Reshaping a nanobody against a BON domain protein

The target was a BON domain-containing protein from a Spirochaetaceae bacterium. Its site combined a loop bearing neighboring leucines, strands carrying basic side chains, and nearby helices.

The target sequence: MARTDYEKMSEQVQKRINEEPGIADPSRISVRTEKAGGLLNRRRVIILEGSISNEAEGERAAEVAQAVLGGSDAVEIENRLVVPLI

The starting nanobody, numbered sequentially rather than by an antibody scheme: QVQLQESGGGLVQPGGSLRLSCAASGSISNSEDRGWYRQAPGKQREPVAISDSGGRTNYAEPVKGRFTISRDNAQNKVYLQMNSLKPEDTAVYYCWLELEGTLFQSWGQGTQVTVSS

Predicted complex (target, then binder):
């Protein structure tokens, strides 16, 4: 099925993360969206949460999310991914 | 993809009125926020008036009491009635929507409003 205008942004980001070869276990990464603020000053955020194997995977996930945004300045990426402590 | 087209812009004297219209094509009718933004030369695009999917409205402070947003869901249109226009209202006005439950937005091409003697 071709991409449609109605596909949610978080689902698009999650799909691209699941396909990214630089991320060892994408099942540990959760993508969600938040809208906050009033109608006139809405803050829009893609939130990346969960565990990664190393810091490079976190940077890669953020790059993937940014690619889905296509250069839009209206949506922020909040990277909350962590490498678990041993 | 939703396409938006504005109409109704033009040149008007201070104190005058204009009504902007926005036609939307596509099948997204009752689950979206709709509104109007404007961009004056050299400034960032700013919100003017927004009508949420539940019918609540909000207006930027400089236009309160002068501008009114309304929706015609049957015709898939949104309007902006602009009264008591001032030179500082001069801008390109953009129709806008955002799908509820997503971050997807769509923008019109813009219509010029010029308020000048």
């Amino acid at each position: 099925m071709a991409r449609t205008d109605y596909e949610k942004m978080s689902e698009q980001v999650q799909k691209r993360i699941n396909e990214e070869p630089g991320i060892a276990d994408p099942s540990r990464i959760s993508v969600r969206t938040e809208k906050a603020g009033g109608l006139l000053n809405r803050r829009r955020v893609i939130i990346l949460e969960g565990s990664i194997s190393n810091e490079a995977e976190g940077e890669r996930a953020a790059e993937v999310a940014q690619a889905v945004l296509g250069g839009s300045d209206a949506v922020e990426i909040e990277n909350r991914l962590v490498v678990p402590l041993i | 993809q939703v396409q938006l087209q504005e109409s109704g812009g033009g040149l008007v004297q201070p104190g005058g009125s204009l009504r902007l219209s926005c036609a939307a094509s596509g099948s997204i009718s009752n689950s979206e926020d709709r509104g109007w933004y404007r961009q004056a030369p050299g400034k960032q695009r700013e919100p003017v008036a927004i009508s949420d999917s539940g019918g609540r409205t909000n207006y930027a402070e400089p236009v309160k009491g002068r501008f009114t947003i309304s929706r015609d869901n049957a015709q898939n249109k949104v309007y902006l009635q602009m009264n008591s226009l001032k030179p500082e209202d001069t801008a390109v006005y953009y129709c806008w929507l955002e799908l509820e439950g997503t971050l997807f937005q769509s923008w019109g091409q813009g219509t010029q409003v010029t308020v000048s003697s």

Nothing was tested at the bench, so all structures and binding effects here were computed predictions.

At the outset, binder P47, I50, D52 and N58 gathered around the target's leucine loop, L39 and L40. Binder D33 formed a salt bridge with target R42, and E98 in CDR3 paired with target K35 and R44.

The first variant, R56N/E98W/G101N/T102E, was predicted to boost binding and became the incumbent, the design to beat. Binder W98 traded the glutamate's salt bridges for packing against target R44, A74 and V75. The pose shifted, and binder E32 and D33 paired with target R44, perhaps making up for the lost charge. The other new side chains made only glancing contact.

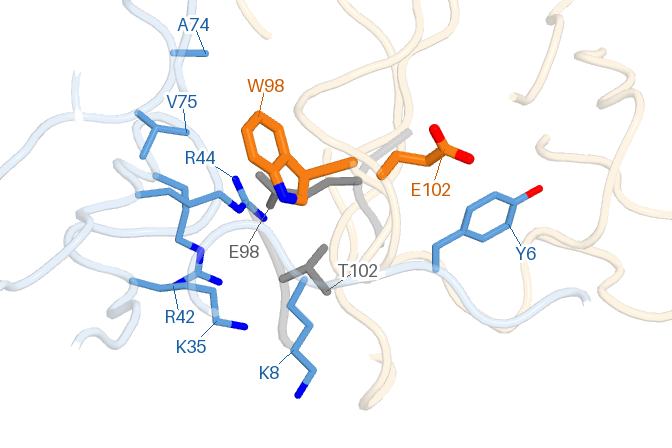
E98W and T102E near target Y6, K35 and R44, with old side chains gray, new ones orange and target residues blue. Dashes in these pictures mark polar contacts in a single prediction; the text counts only contacts that most of the models share.

D33L/N101P was strongly disfavored by the calculation, which found no reliable pose. Leucine could not keep D33's salt bridges to target R42 and R44, and proline may have constrained CDR3.

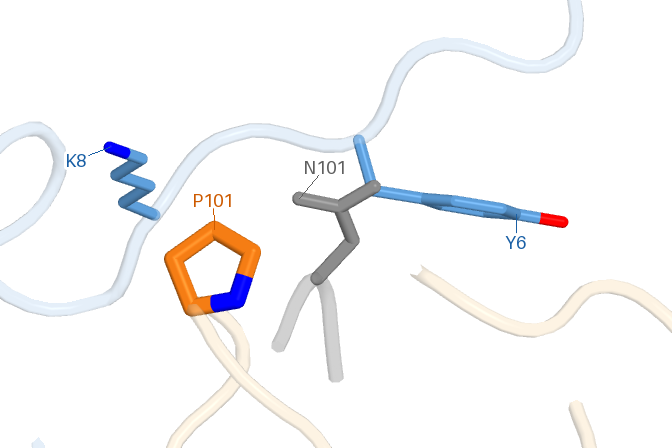
N101P laid onto the earlier pose, near target Y6 and K8.

I50V/F104Y/Q105D was expected to be a stronger binder and was carried forward. V50 still lay against the target leucines, while D105 gained a salt bridge to target R44 that glutamine could not supply. In the shifted pose, binder E32 and D33 released that arginine, D33 paired with target K35, and W98 reached target K35 and R42.

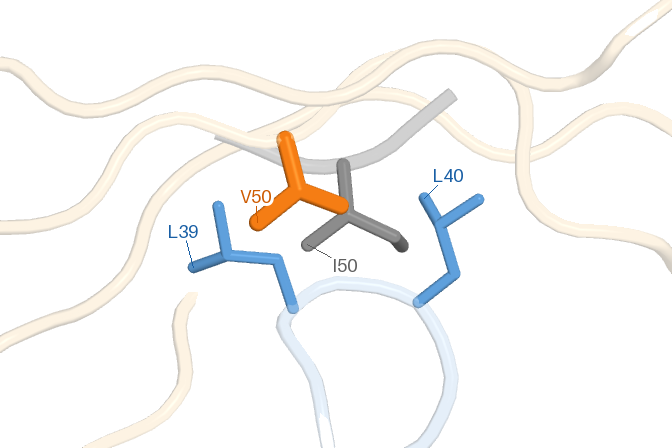
I50V beside target L39 and L40.

S31F/W98T/L99F/Y104F was predicted to diminish binding sharply and could not be placed with confidence. Binder W98 had covered target K35, R42, R43 and R44, a surface probably too broad for threonine, though the other swaps may have contributed.

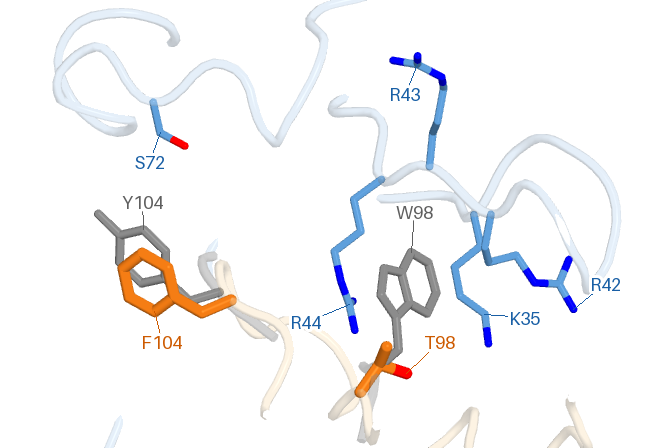
W98T and Y104F with target K35, R42, R43, R44 and S72.

The calculation heavily disfavored V50I/W98D/E102I/Y104F, leaving its pose uncertain. Aspartate at 98 matched the target's positive patch in charge, but lacked the flat ring that can lie along lysine and arginine side chains.

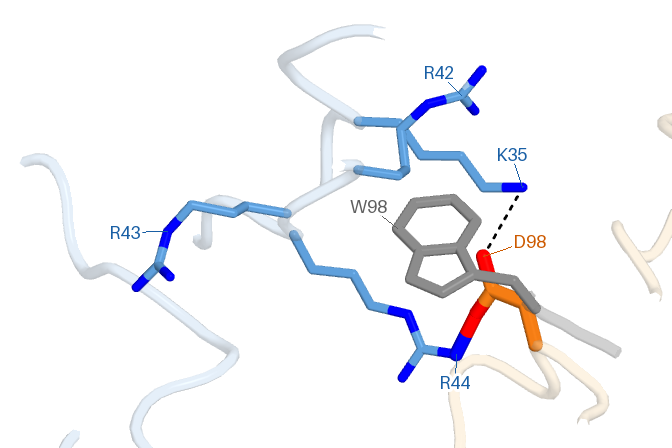
W98D among target K35, R42, R43 and R44.

E100Y/L103Y was favored by the calculation and became the incumbent. Binder L103 had rested on target M9 and L69; tyrosine kept both, reached V68 and S72, and made a backbone hydrogen bond with target D73. Y100 still packed along target T33 to K35 without the glutamate's hydrogen bonds, while binder N101 picked up one to T33.

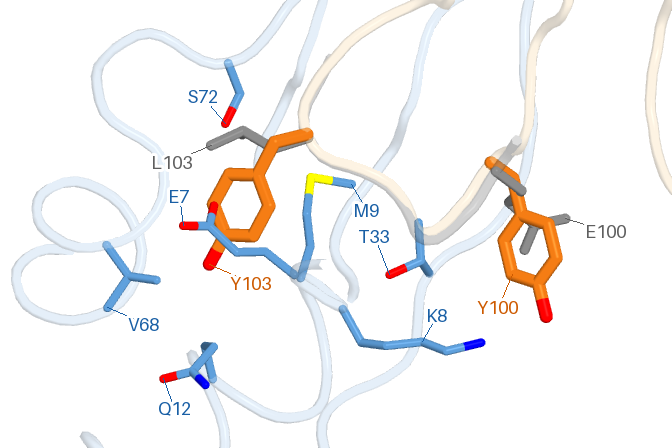
L103Y and E100Y with target M9, T33, V68 and S72.

With N101I/D105F, the nanobody was expected to be a much weaker binder, and no dependable pose emerged. N101 had hydrogen-bonded to target S10 and T33, and D105 had paired with target R44. Hydrophobic side chains could do neither job.

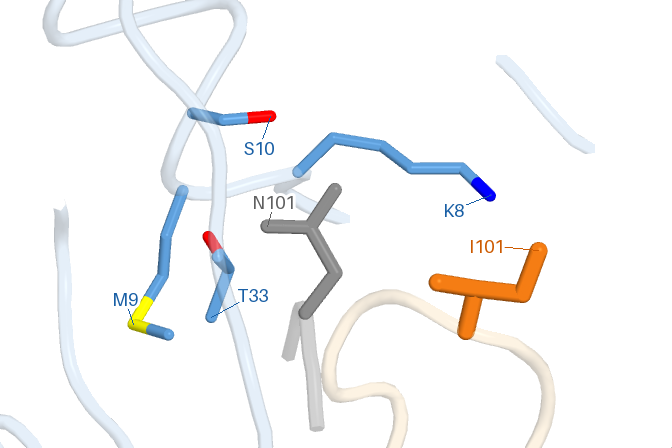
N101I laid onto the earlier pose, near target M9, S10 and T33.

D33T/V50L/N56D was predicted to diminish binding greatly, with its placement unresolved. Threonine removed the charge that had engaged target K35 and R42, a plausible cause, although the CDR2 swaps by the leucine loop were not tried separately.

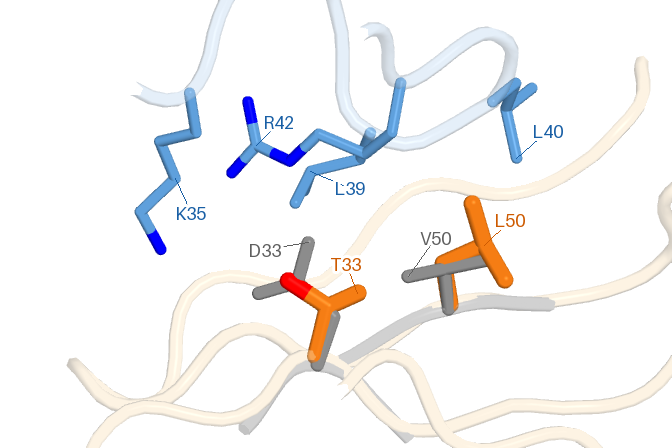
D33T and V50L laid onto the earlier pose, with target K35, L39, L40 and R42.

S27A/N58L was strongly disfavored by the calculation. Binder position 27 had no lasting contact either way, and L58 met the target leucines as asparagine had. Elsewhere, binder D52 left target L39, Y100 left target E34, and N101 lost its bond to the target's S10 backbone. These modest changes did not readily explain so large a drop.

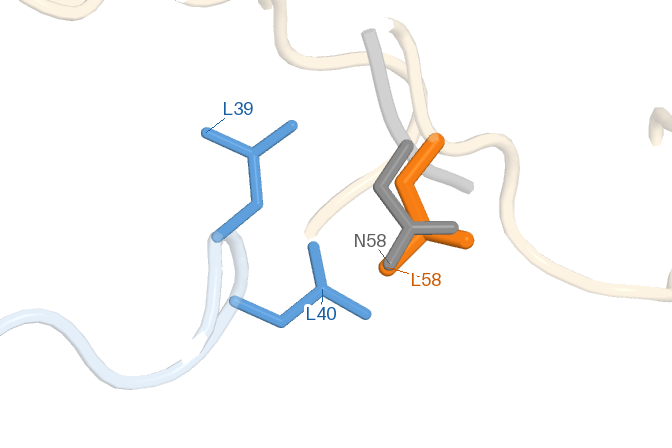
N58L against target L39 and L40.

V50I/Y104N/D105K was expected to be a far weaker binder and yielded no trustworthy pose. Lysine put a positive charge where D105 had paired with target R44, suggesting repulsion, and N104 lacked the ring that had leaned on target S72.

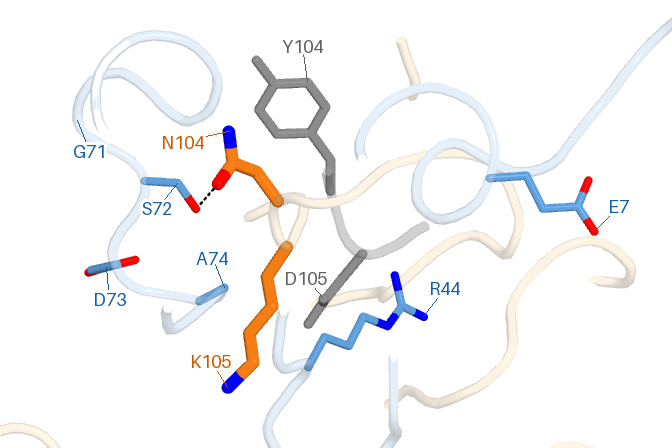
Y104N and D105K near target R44, S72 and D73.

N58D/Y103L/D105S was predicted to diminish binding substantially. D58 stayed on the leucine loop, but L103 lost the tyrosine's contacts with target V68, L69, S72 and D73. S105 only grazed target R44, with the salt bridge gone, so the CDR3 swaps seemed the likelier cause.

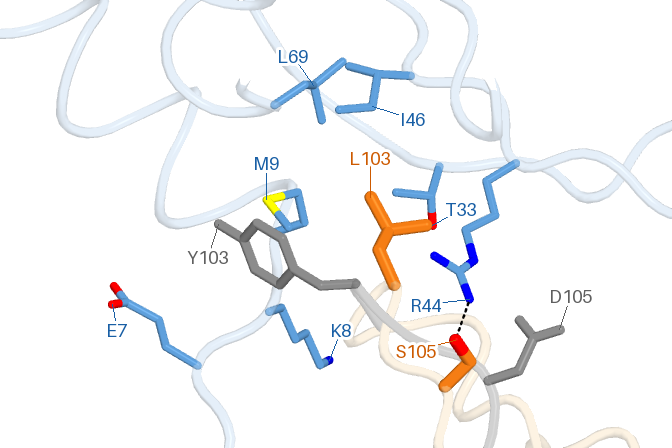
Y103L and D105S with target M9, R44 and L69.

The calculation disfavored Y59V/Y100F/E102Y. Position 59 remained marginal, F100 preserved the tyrosine's packing, and Y102 added contact with target Y6, E7 and K8. However, binder Y103 and D105 lost their backbone hydrogen bonds to target D73, which may have outweighed that gain.

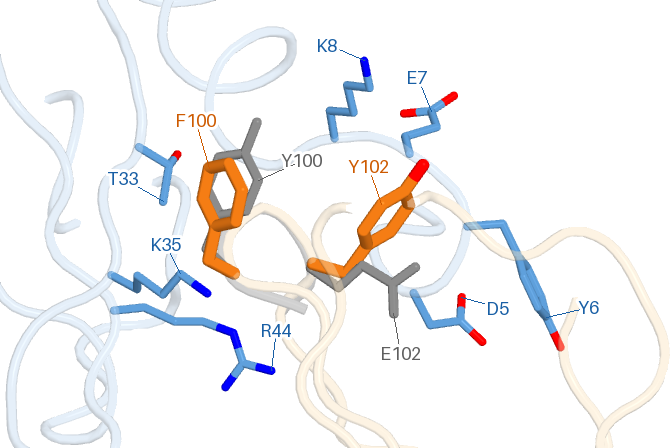
Y100F and E102Y with target Y6, E7, K8, T33 and K35.

L99Y/E102D/Y104L was expected to be a weaker binder. The pose moved, with D102 taking up the bonds to target M9, S10 and T33 that binder N101 had made, and L104 meeting target M9 instead of S72. CDR3 seemed to have slipped by a residue, and binder D33 lost its salt bridge to target K35.

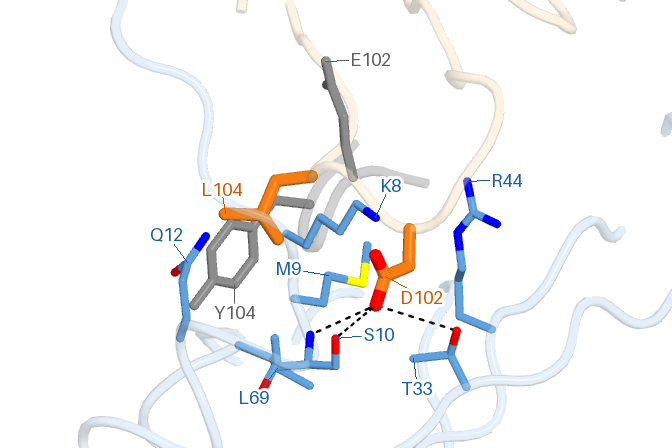
E102D and Y104L near target M9, S10 and T33, with the old binder laid onto the new pose.

D33L/Y100F was predicted to diminish binding severely and gave no convincing pose. Because F100 had packed normally in an earlier variant, suspicion fell on the loss of D33's salt bridges to target K35 and R42.

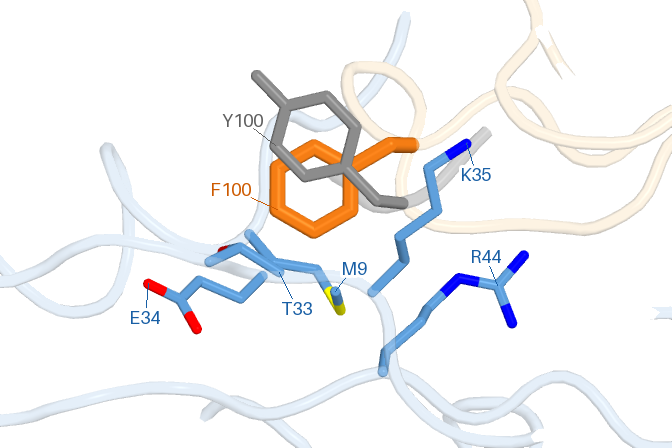
Y100F laid onto the earlier pose, beside target T33, E34 and K35.

Y100F/N101G/E102L was heavily disfavored by the calculation. Glycine kept the backbone bond to target M9 but lost the asparagine's bonds to S10 and T33, and F100 packed only against target K35. L102 reached target Y6, apparently too little compensation.

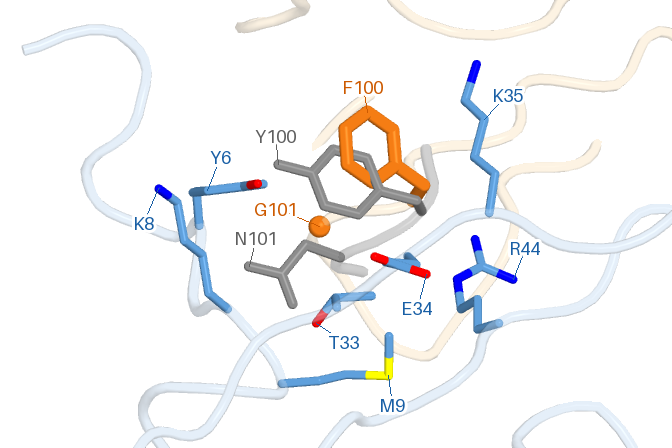
N101G and Y100F with target M9, T33 and K35.

For N101K/Y104R, the prediction was diminished binding. K101 left the asparagine's hydrogen-bond network for target Y6, and R104 merely brushed target L69 and S72. As the pose shifted, binder E32 gained salt bridges, but W98 came away from target K35 and R42.

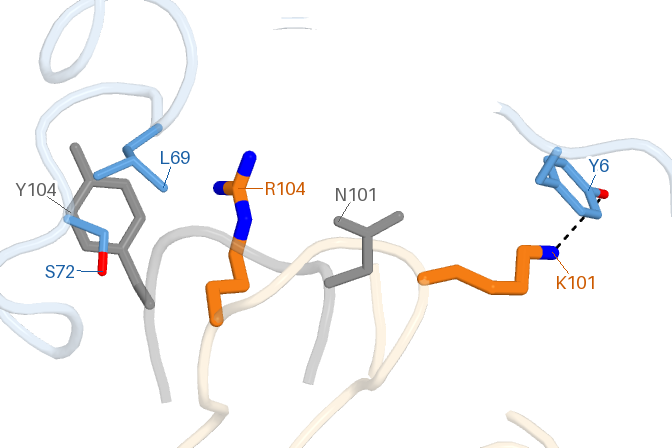
N101K and Y104R near target Y6, L69 and S72, with the old binder laid onto the new pose.

N56W/L99K/Y103H was expected to be a much weaker binder, and its position on the target was unclear. Histidine offered less surface than tyrosine for target M9, V68 and L69, while K99 may have been repelled by the basic site.

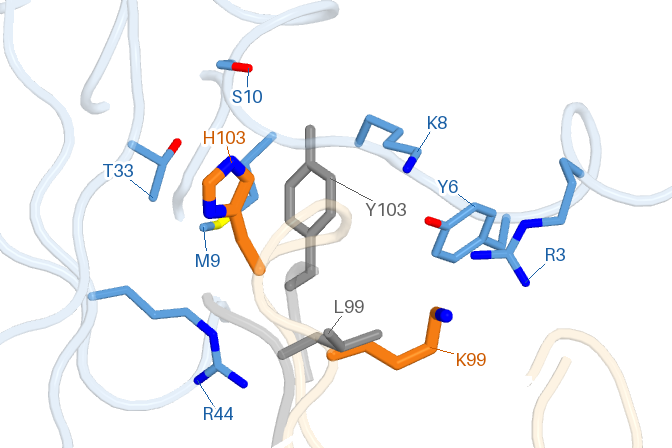
Y103H and L99K laid onto the earlier pose, near target K8, M9 and R44.

Y59H/Y103W/Y104L was disfavored by the calculation. W103 kept much of the tyrosine's packing and hydrogen-bonded to target E7 and Q12, while H59 stayed peripheral. Yet the backbone bonds to target D73 disappeared and L104 left target S72, suggesting that this target loop mattered.

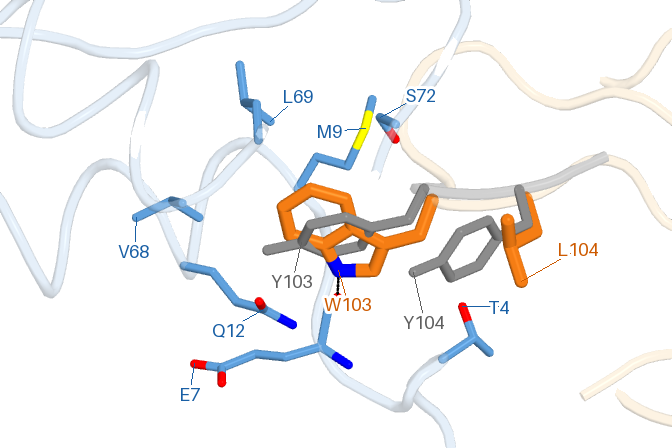
Y103W and Y104L with target E7, M9, Q12, L69 and S72.

S31A/N58D/L99E was predicted to boost binding and replaced the incumbent. E99 kept the backbone bond to target R44 and added a salt bridge to target K8, against which binder E102 and Y103 now also packed. A31 and D58 retained their predecessors' contacts, so the new charge pair was a plausible explanation, though no variant isolated it.

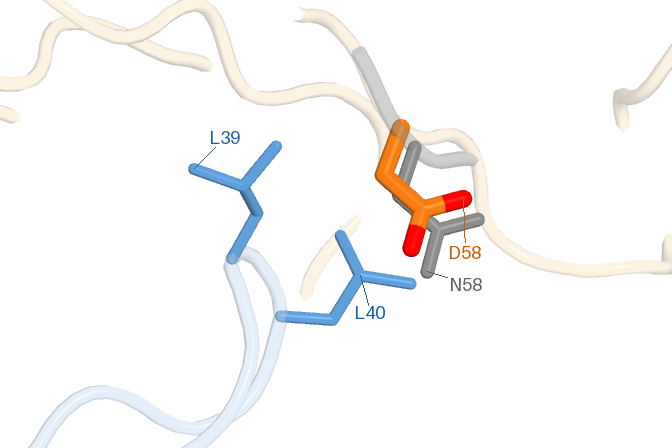
N58D beside target L39 and L40.

That variant was the best overall and was expected to be a far stronger binder than the start. It carried S31A/I50V/R56N/N58D/E98W/L99E/E100Y/G101N/T102E/L103Y/F104Y/Q105D, and its interface was modelled with confidence.

The final sequence: QVQLQESGGGLVQPGGSLRLSCAASGSISNAEDRGWYRQAPGKQREPVAVSDSGGNTDYAEPVKGRFTISRDNAQNKVYLQMNSLKPEDTAVYYCWLWEYNEYYDSWGQGTQVTVSS

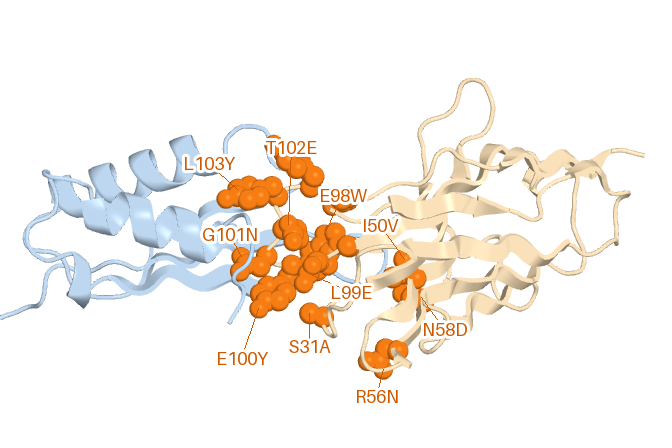
The final complex, with the target pale blue, the binder pale orange and side chains changed from the start as orange spheres.

Taken together, the predictions favored acidic side chains around an aromatic center: binder D33 facing target K35 and R42, E99 and E102 facing target K8, and D105 facing target R44. They favored tryptophan at 98 across the basic patch, and tyrosines at 100, 103 and 104 against the target's T33 strand, M9 and L69 surface, and S72 loop, respectively. Asparagine at 101 supplied hydrogen bonds to target S10 and T33, while binder P47, V50, D52 and D58 cradled the leucine loop.

Because swaps came in groups, these preferences remained inferences. The calculations argued against removing the acids at 33 or 105, shrinking W98, replacing N101, or trading the backbone bonds to target D73 for extra bulk.